Substitutions in a minibinder against a RidA family protein

The target was a RidA family protein from Halomonas heilongjiangensis.

Target sequence: MDNSDLFNARRRQLMIMRLDEGVINGAKVSQCVVHDGVIHIAGIMAPEPTGDIEQQTLRVLDIVDNYLARTGSDRRHVLSIQIWLRDMEDFAEMNRVWNAWVDASQPPARACVSGLLAHADARIEVMVMAKVKGQV

Starting binder sequence: RLLEEKTFKDADEFEKFFAELQKKYLKDADTFRLYSFDDGDNEYFIVALYKKDDDDPFYLIVIRFDDDDDSITVQVFDLR

Folding the sequences together gives this model.
Amino acid sequence: MDNSDLFNARRRQLMIMRLDEGVINGAKVSQCVVHDGVIHIAGIMAPEPTGDIEQQTLRVLDIVDNYLARTGSDRRHVLSIQIWLRDMEDFAEMNRVWNAWVDASQPPARACVSGLLAHADARIEVMVMAKVKGQV
Amino acid sequence: RLLEEKTFKDADEFEKFFAELQKKYLKDADTFRLYSFDDGDNEYFIVALYKKDDDDPFYLIVIRFDDDDDSITVQVFDLR
Repeated sequence: MDNSDLFNARRRQLMIMRLDEGVINGAKVSQCVVHDGVIHIAGIMAPEPTGDIEQQTLRVLDIVDNYLARTGSDRRHVLSIQIWLRDMEDFAEMNRVWNAWVDASQPPARACVSGLLAHADARIEVMVMAKVKGQV
Repeated sequence: RLLEEKTFKDADEFEKFFAELQKKYLKDADTFRLYSFDDGDNEYFIVALYKKDDDDPFYLIVIRFDDDDDSITVQVFDLR
């Protein structure tokens, strides 16, 4: 790596795009951050978490789709997803919704674990990293 | 047509300005694309802002990094 490459790397560090900055559950966050071709979507629970795991998963994945579209990406360019379920009894039904949503030809890396979530009625939270389309 | 222009010699000042600039203009956009290129003397980053279903952007935010004096110039253009 020559000096020109180091200068260009420093300049790219300054080019951070932030969407939907605000206070969420008492914390100052950006809901989506884009840097160096990588899209970081904050942890997403359904905004009004009602309904069963199918309904909440569909709402969460719809929000993910919206951030992907807004940042020049899509489901095929999701790199990784972390999924938290309040209770693993929901795992099979969540997977049914997931398998219908994901592009099976280009699935992301995935982990799914259980844990308490910030809202008592929330059954699922996801955190997504994706690539901007067309960037190497 | 040029809406705004500002030049910085301090990267921290640029970062603060750019964070506020994004809040001002990204709220009007349905999508954005980030482009970069280098013309030998300057490196450019372009944030192109689009309305839904439009093939042409309605705003461009152009950031130019000048190799000669290490300045950063931000310009916002209305393309409508």

All structures and effects on binding described here came from computational prediction, not from experiment.

Trial 1. The starting binder, the first reference, received K23M, L26Y, R33Y and L34A. K23 had formed a salt bridge with target E21, L26 and R33 had rested on target M17 and G72 respectively, and L34 had made a backbone hydrogen bond to target Q135. The set was predicted to diminish binding. No reliable complex emerged, though losing the charge opposite target E21 may have contributed.

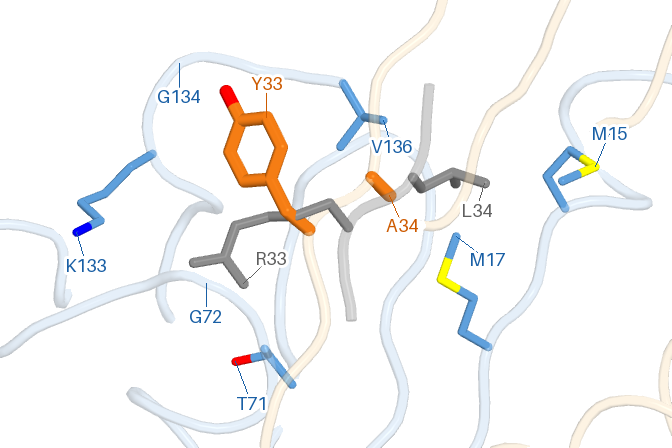
R33Y and L34A near target M17, T71 and G72, with old side chains gray, new ones orange and target residues blue. Here and below, any dashes link polar atoms that lie close in one sampled model; the discussion ignores those that don't recur across predictions.

Trial 2. E15D, F18Y, D30E and T31I were tested together. In the binder's helix, E15 had touched target L14, and F18 target M15 and M17; in its second strand, T31 had lain against target R70, which D30 only grazed. Predicted binding diminished, and the binder's placement became uncertain. A tyrosine hydroxyl may be poorly suited to the nonpolar methionines.

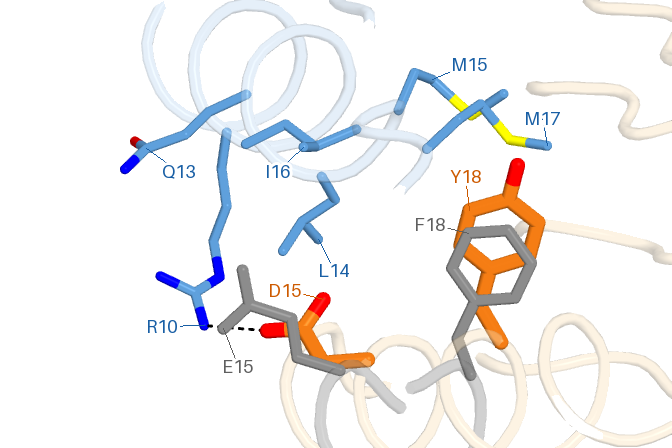
F18Y and E15D beside target L14, M15 and M17.

Trial 3. The substitutions were Q22E, D30I, V47M and D67Q. Q22 had hydrogen-bonded to the backbone of target I16 and R18 and, like V47, contacted target M17. D30 had brushed target R70, and loop residue D67 had paired with target R11. The combination was predicted to diminish binding greatly and gave no dependable pose. A negative charge near backbone carbonyls and a methionine was one possible cause.

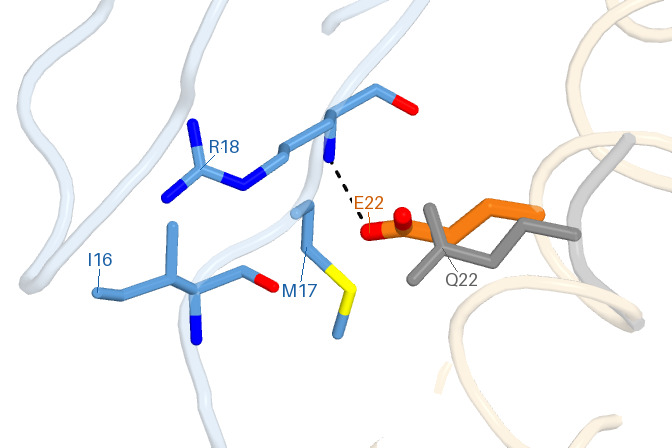
Q22E beside target I16, M17 and R18.

Trial 4. Q22N, K23R, S36E and E43G came next. Q22 had met target I16, M17 and R18, K23 and E43 had formed salt bridges with target E21 and R11 respectively, and S36 had lacked a steady partner. These changes were predicted to boost binding, and all four entered the reference. N22 retained target M17 and R18, R23 added packing to its bridge with target E21, and E36 paired with target R12, perhaps offsetting the bridge that G43 gave up.

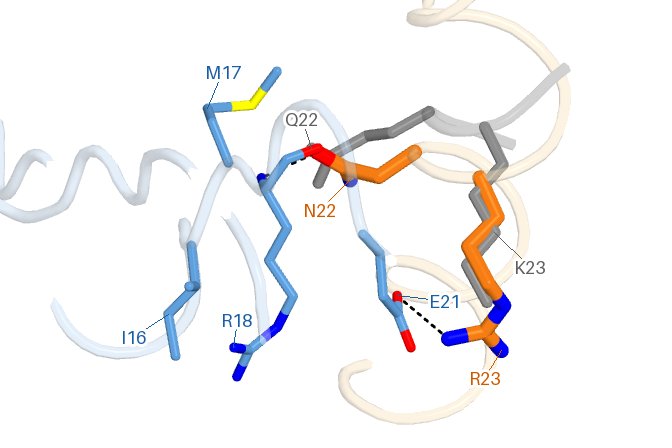
Q22N and K23R near target M17, R18 and E21.

Trial 5. This trial combined F18N, R33K, F65Y and D67S. F18 had covered target M15, I16 and M17, R33 had skimmed target A69 to G72, F65 had lain on target R11 and L14, and D67 had paired with target R11. Diminished binding was predicted, without a trustworthy pose. Making both phenylalanines more polar may have weakened the hydrophobic contact.

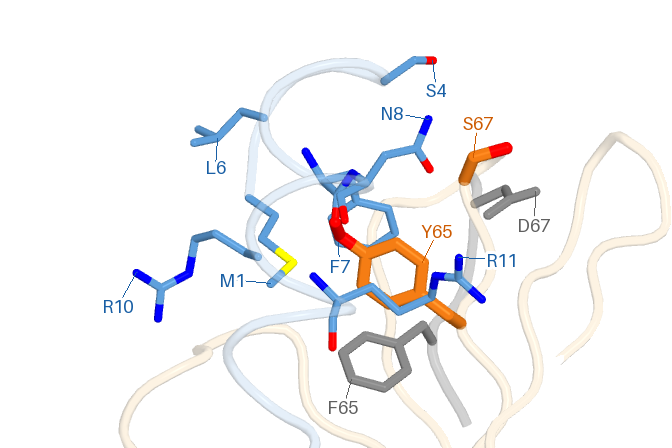
F65Y and D67S near target F7, R10 and R11.

Trial 6. F18I was paired with E36P, replacing the ring on target M15, I16 and M17 and the strand residue that bridged to target R12. The pair was predicted to diminish binding severely. No credible arrangement was found. Proline, lacking a backbone NH, could have disrupted the strand, and isoleucine may have covered the methionines less well.

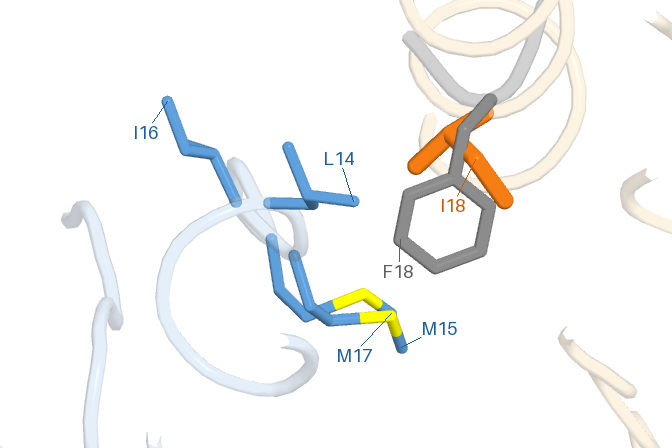
F18I beside target M15, I16 and M17.

Trial 7. F18Y and F45Y each added a hydroxyl to a ring. F18 had contacted target M15, I16 and M17, and F45, in the third strand, target R11, R12 and M15. Predicted binding diminished sharply, and the complex could not be placed with confidence. Both rings had met target M15, so burying a polar group there was a plausible cost.

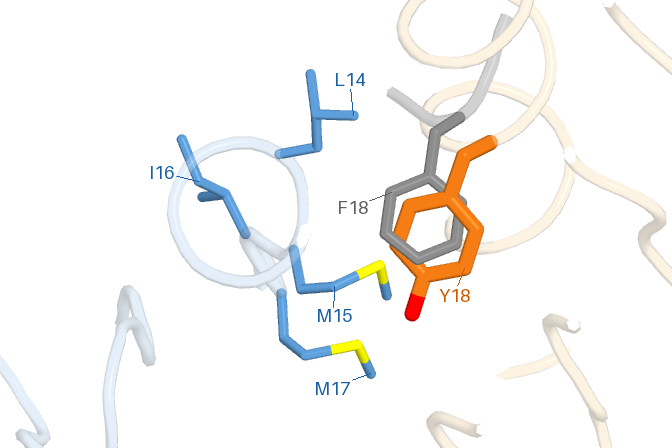
F18Y beside target M15, I16 and M17.

Trial 8. The reference received R23S, L26I and R33K. R23 had paired with target E21, L26 had touched target M17 and L19, and R33 had lightly met target A69 to G72. Together they were predicted to diminish binding. S23 and K33 held no steady contact, and I26 kept only target M17. The lost salt bridge and reduced packing probably outweighed a new backbone hydrogen bond from binder D30 to target R70.

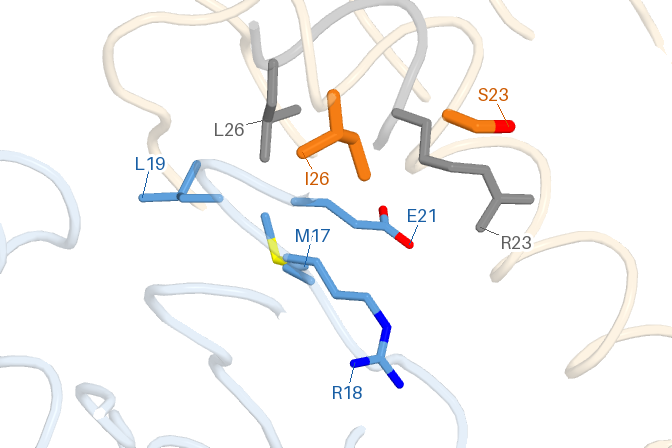
L26I and R23S near target M17, L19 and E21.

Trial 9. A11D, D38E and D67L were introduced. A11 had touched target L14, D38 had had no stable contact, and D67 had bridged to target R11. A large boost in binding was predicted, and this design became the reference. The pose shifted: D11 paired with target R10 while still touching target L14, E38 hydrogen-bonded to target S4 and lay against target F7, and L67 packed against target N3, L6 and F7. Binder T31 also gained hydrogen bonds to the backbone of target A69 and R70, while binder E36 lost target R12. A longer acid and a nonpolar loop residue apparently helped engage the target's N-terminal helix.

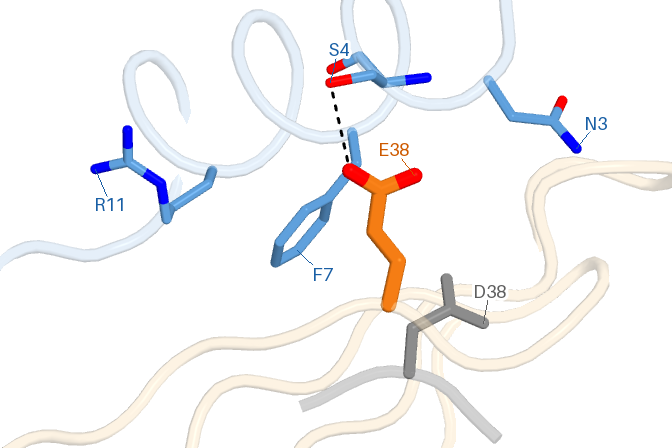
D38E near target N3, S4, F7 and R11.

Trial 10. D11A, N22Q, R23K and L67D restored four starting residues. D11 had contacted target R10 and L14, N22 target M17 and R18, R23 target E21, and L67 target N3, L6 and F7. The reversion was predicted to diminish binding markedly. Q22 and K23 made contacts much like their predecessors', but A11 lost the salt bridge and D67 touched only target F7. This pointed to positions 11 and 67, and suggested that E38 alone could not sustain the earlier gain.

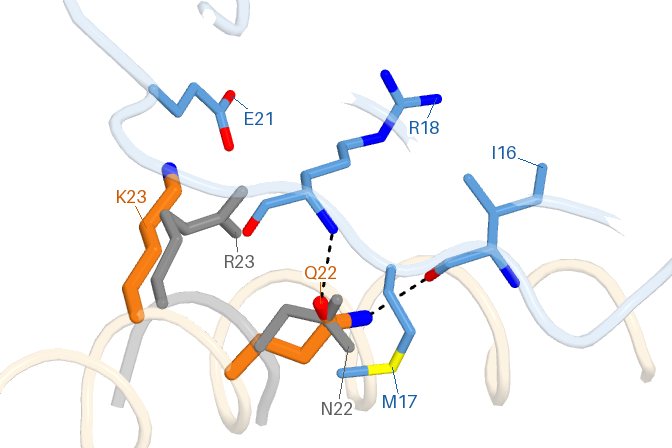
N22Q and R23K near target I16, M17, R18 and E21.

Trial 11. F14M, F18A and F32L replaced three aromatic residues. F14 had rested on target L14 and M15, F18 on target M15 and M17, and F32 on target M17, L19 and T71, with a backbone hydrogen bond to target R70. Binding was predicted to diminish. M14 lost target M15, A18 scarcely reached it, and L32 kept the hydrogen bond but lost target T71. The smaller side chains probably left the hydrophobic surface underfilled.

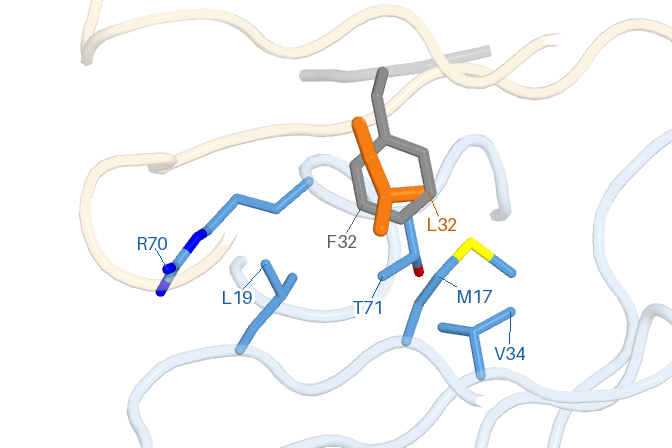
F32L near target M17, L19, R70 and T71.

Trial 12. F37A and F45V were tested. F37 had only grazed target F7, whereas F45 had packed against target R11 and M15. Predicted binding was essentially unchanged, and the reference was retained. A37 remained marginal, while V45 kept both partners and added target F7, suggesting that a smaller nonpolar residue could serve at position 45.

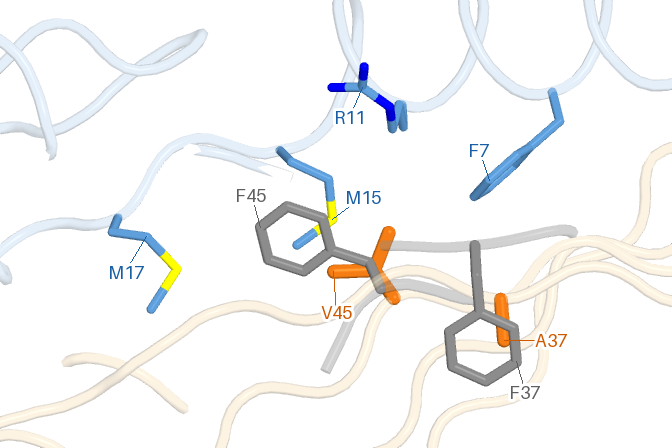
F45V and F37A near target F7, R11 and M15.

Trial 13. V47G and L67Y altered the contact with target M17 and that with target N3, L6 and F7, respectively. The pair was predicted to diminish binding substantially. G47 made no lasting contact, and Y67 gained a hydrogen bond to the backbone of target N3 but lost target L6. Glycine probably left a gap beside target M17 and may have loosened the strand, although its effect was not separated from the tyrosine's.

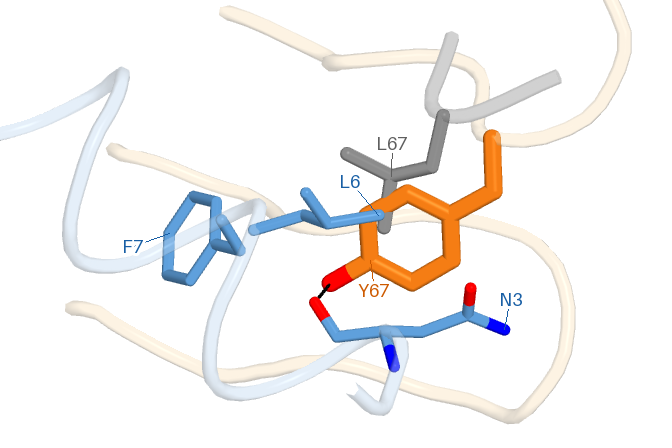
L67Y beside target N3, L6 and F7.

Trial 14. The set comprised E15L, F18G, F37E and V47I. E15 had touched target L14, F18 target M15 and M17, F37 (faintly) target F7, and V47 target M17. Strongly diminished binding was predicted. L15, E37 and I47 preserved the old contacts, but G18 had none, and binder R23 lost its bridge to target E21. Replacing the ring with helix-destabilizing glycine was the likeliest cause.

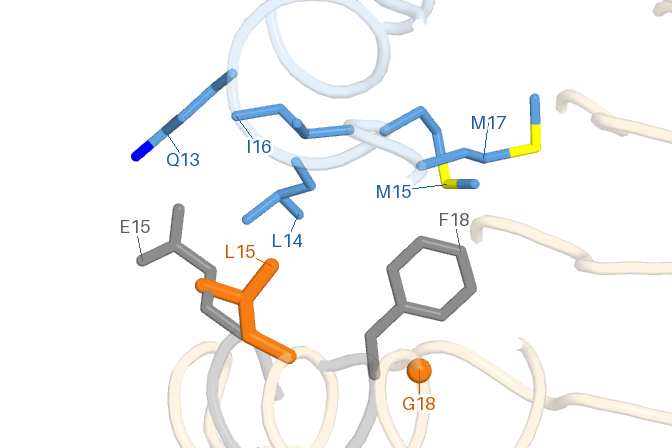
F18G and E15L near target L14, M15 and M17.

Trial 15. F32N, R33E, F45K and L67V were combined. F32 had packed against target M17, L19 and T71, F45 against target R11 and M15, and L67 against target N3, L6 and F7; R33 had had no consistent partner. Predicted binding diminished steeply, with no reliable pose. Asparagine and lysine probably suited the nonpolar patches poorly, and lysine may also have repelled target R11.

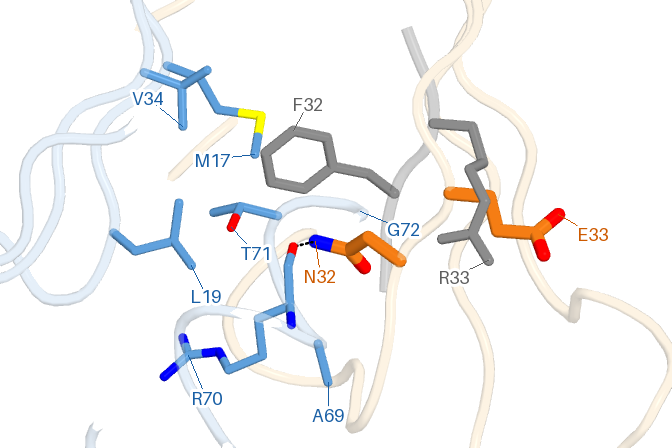
F32N and R33E near target M17, L19, R70 and T71.

Trial 16. The substitutions were R33V, L34Y and L67T. R33 had made no steady contact, L34 had touched target M17, and L67 target N3, L6 and F7. They were predicted to leave binding about the same and were not kept. V33 brushed target G72. Y34 held target M17, reached target V132 and hydrogen-bonded to target Q135 and the backbone of target G37, while T67 retained only target N3. Gains at one site may have balanced losses at the other.

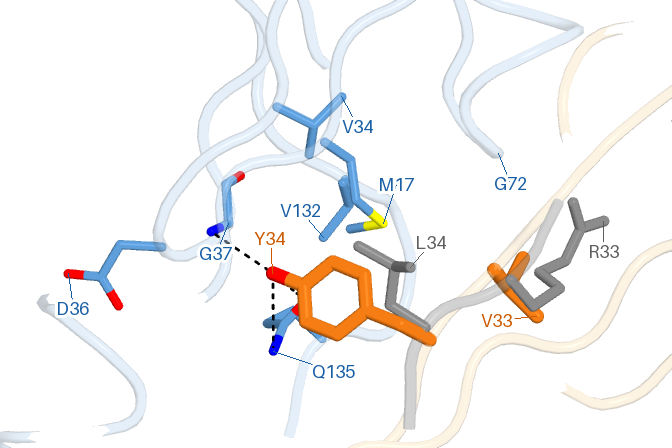
L34Y and R33V near target M17, G37, G72, V132 and Q135.

Trial 17. N22I was paired with V74A. N22 had contacted target M17 and hydrogen-bonded to the backbone of target R18, while V74, in the fifth strand, had had no regular contact. The pair was predicted to boost binding and was adopted. I22 kept target M17 without the hydrogen bond, A74 still had no steady partner, and binder T31 exchanged its hydrogen bond to target R70 for one to target G72. Isoleucine may suit the methionine better than an amide does, but the contacts did not clearly explain the gain.

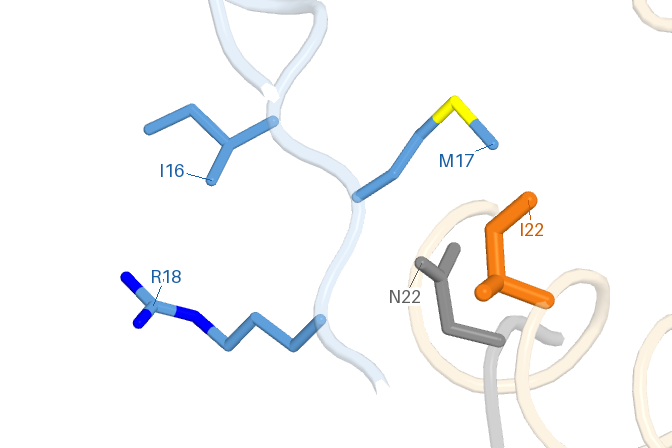
N22I beside target I16, M17 and R18.

The design from trial 17 was the best overall, with a confidently modelled interface and a large predicted boost in binding over the start. It carried A11D, Q22I, K23R, S36E, D38E, E43G, D67L and V74A.

Final binder sequence: RLLEEKTFKDDDEFEKFFAELIRKYLKDADTFRLYEFEDGDNGYFIVALYKKDDDDPFYLIVIRFDLDDDSITAQVFDLR

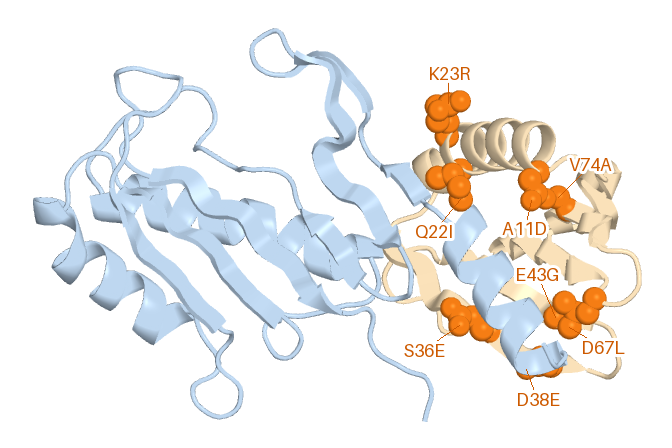
The final complex, with the target pale blue, the binder pale orange and side chains that differ from the start as orange spheres.

Because no substitution was tested alone, preferences at individual positions remain inferences. The predictions favored a nonpolar center over target L14, M15 and M17, supplied by binder F14, F18, I22, F32, L34, F45, V47, I63 and F65. Every set that replaced F18 was predicted to diminish binding, whereas valine appeared acceptable at position 45. Along the target's N-terminal helix, they favored leucine at binder position 67 against target L6 and F7, with acidic D11, E36 and E38 facing target R10, R11 and S4 respectively. Elsewhere, they favored a positive residue at binder position 23 opposite target E21, and hydrogen bonds from binder T31 and F32 to the backbone of target A69, R70 and G72. They disfavored designs that placed polar groups at binder positions 18, 32 or 45, glycine at 18 or 47, or proline in the strand at 36.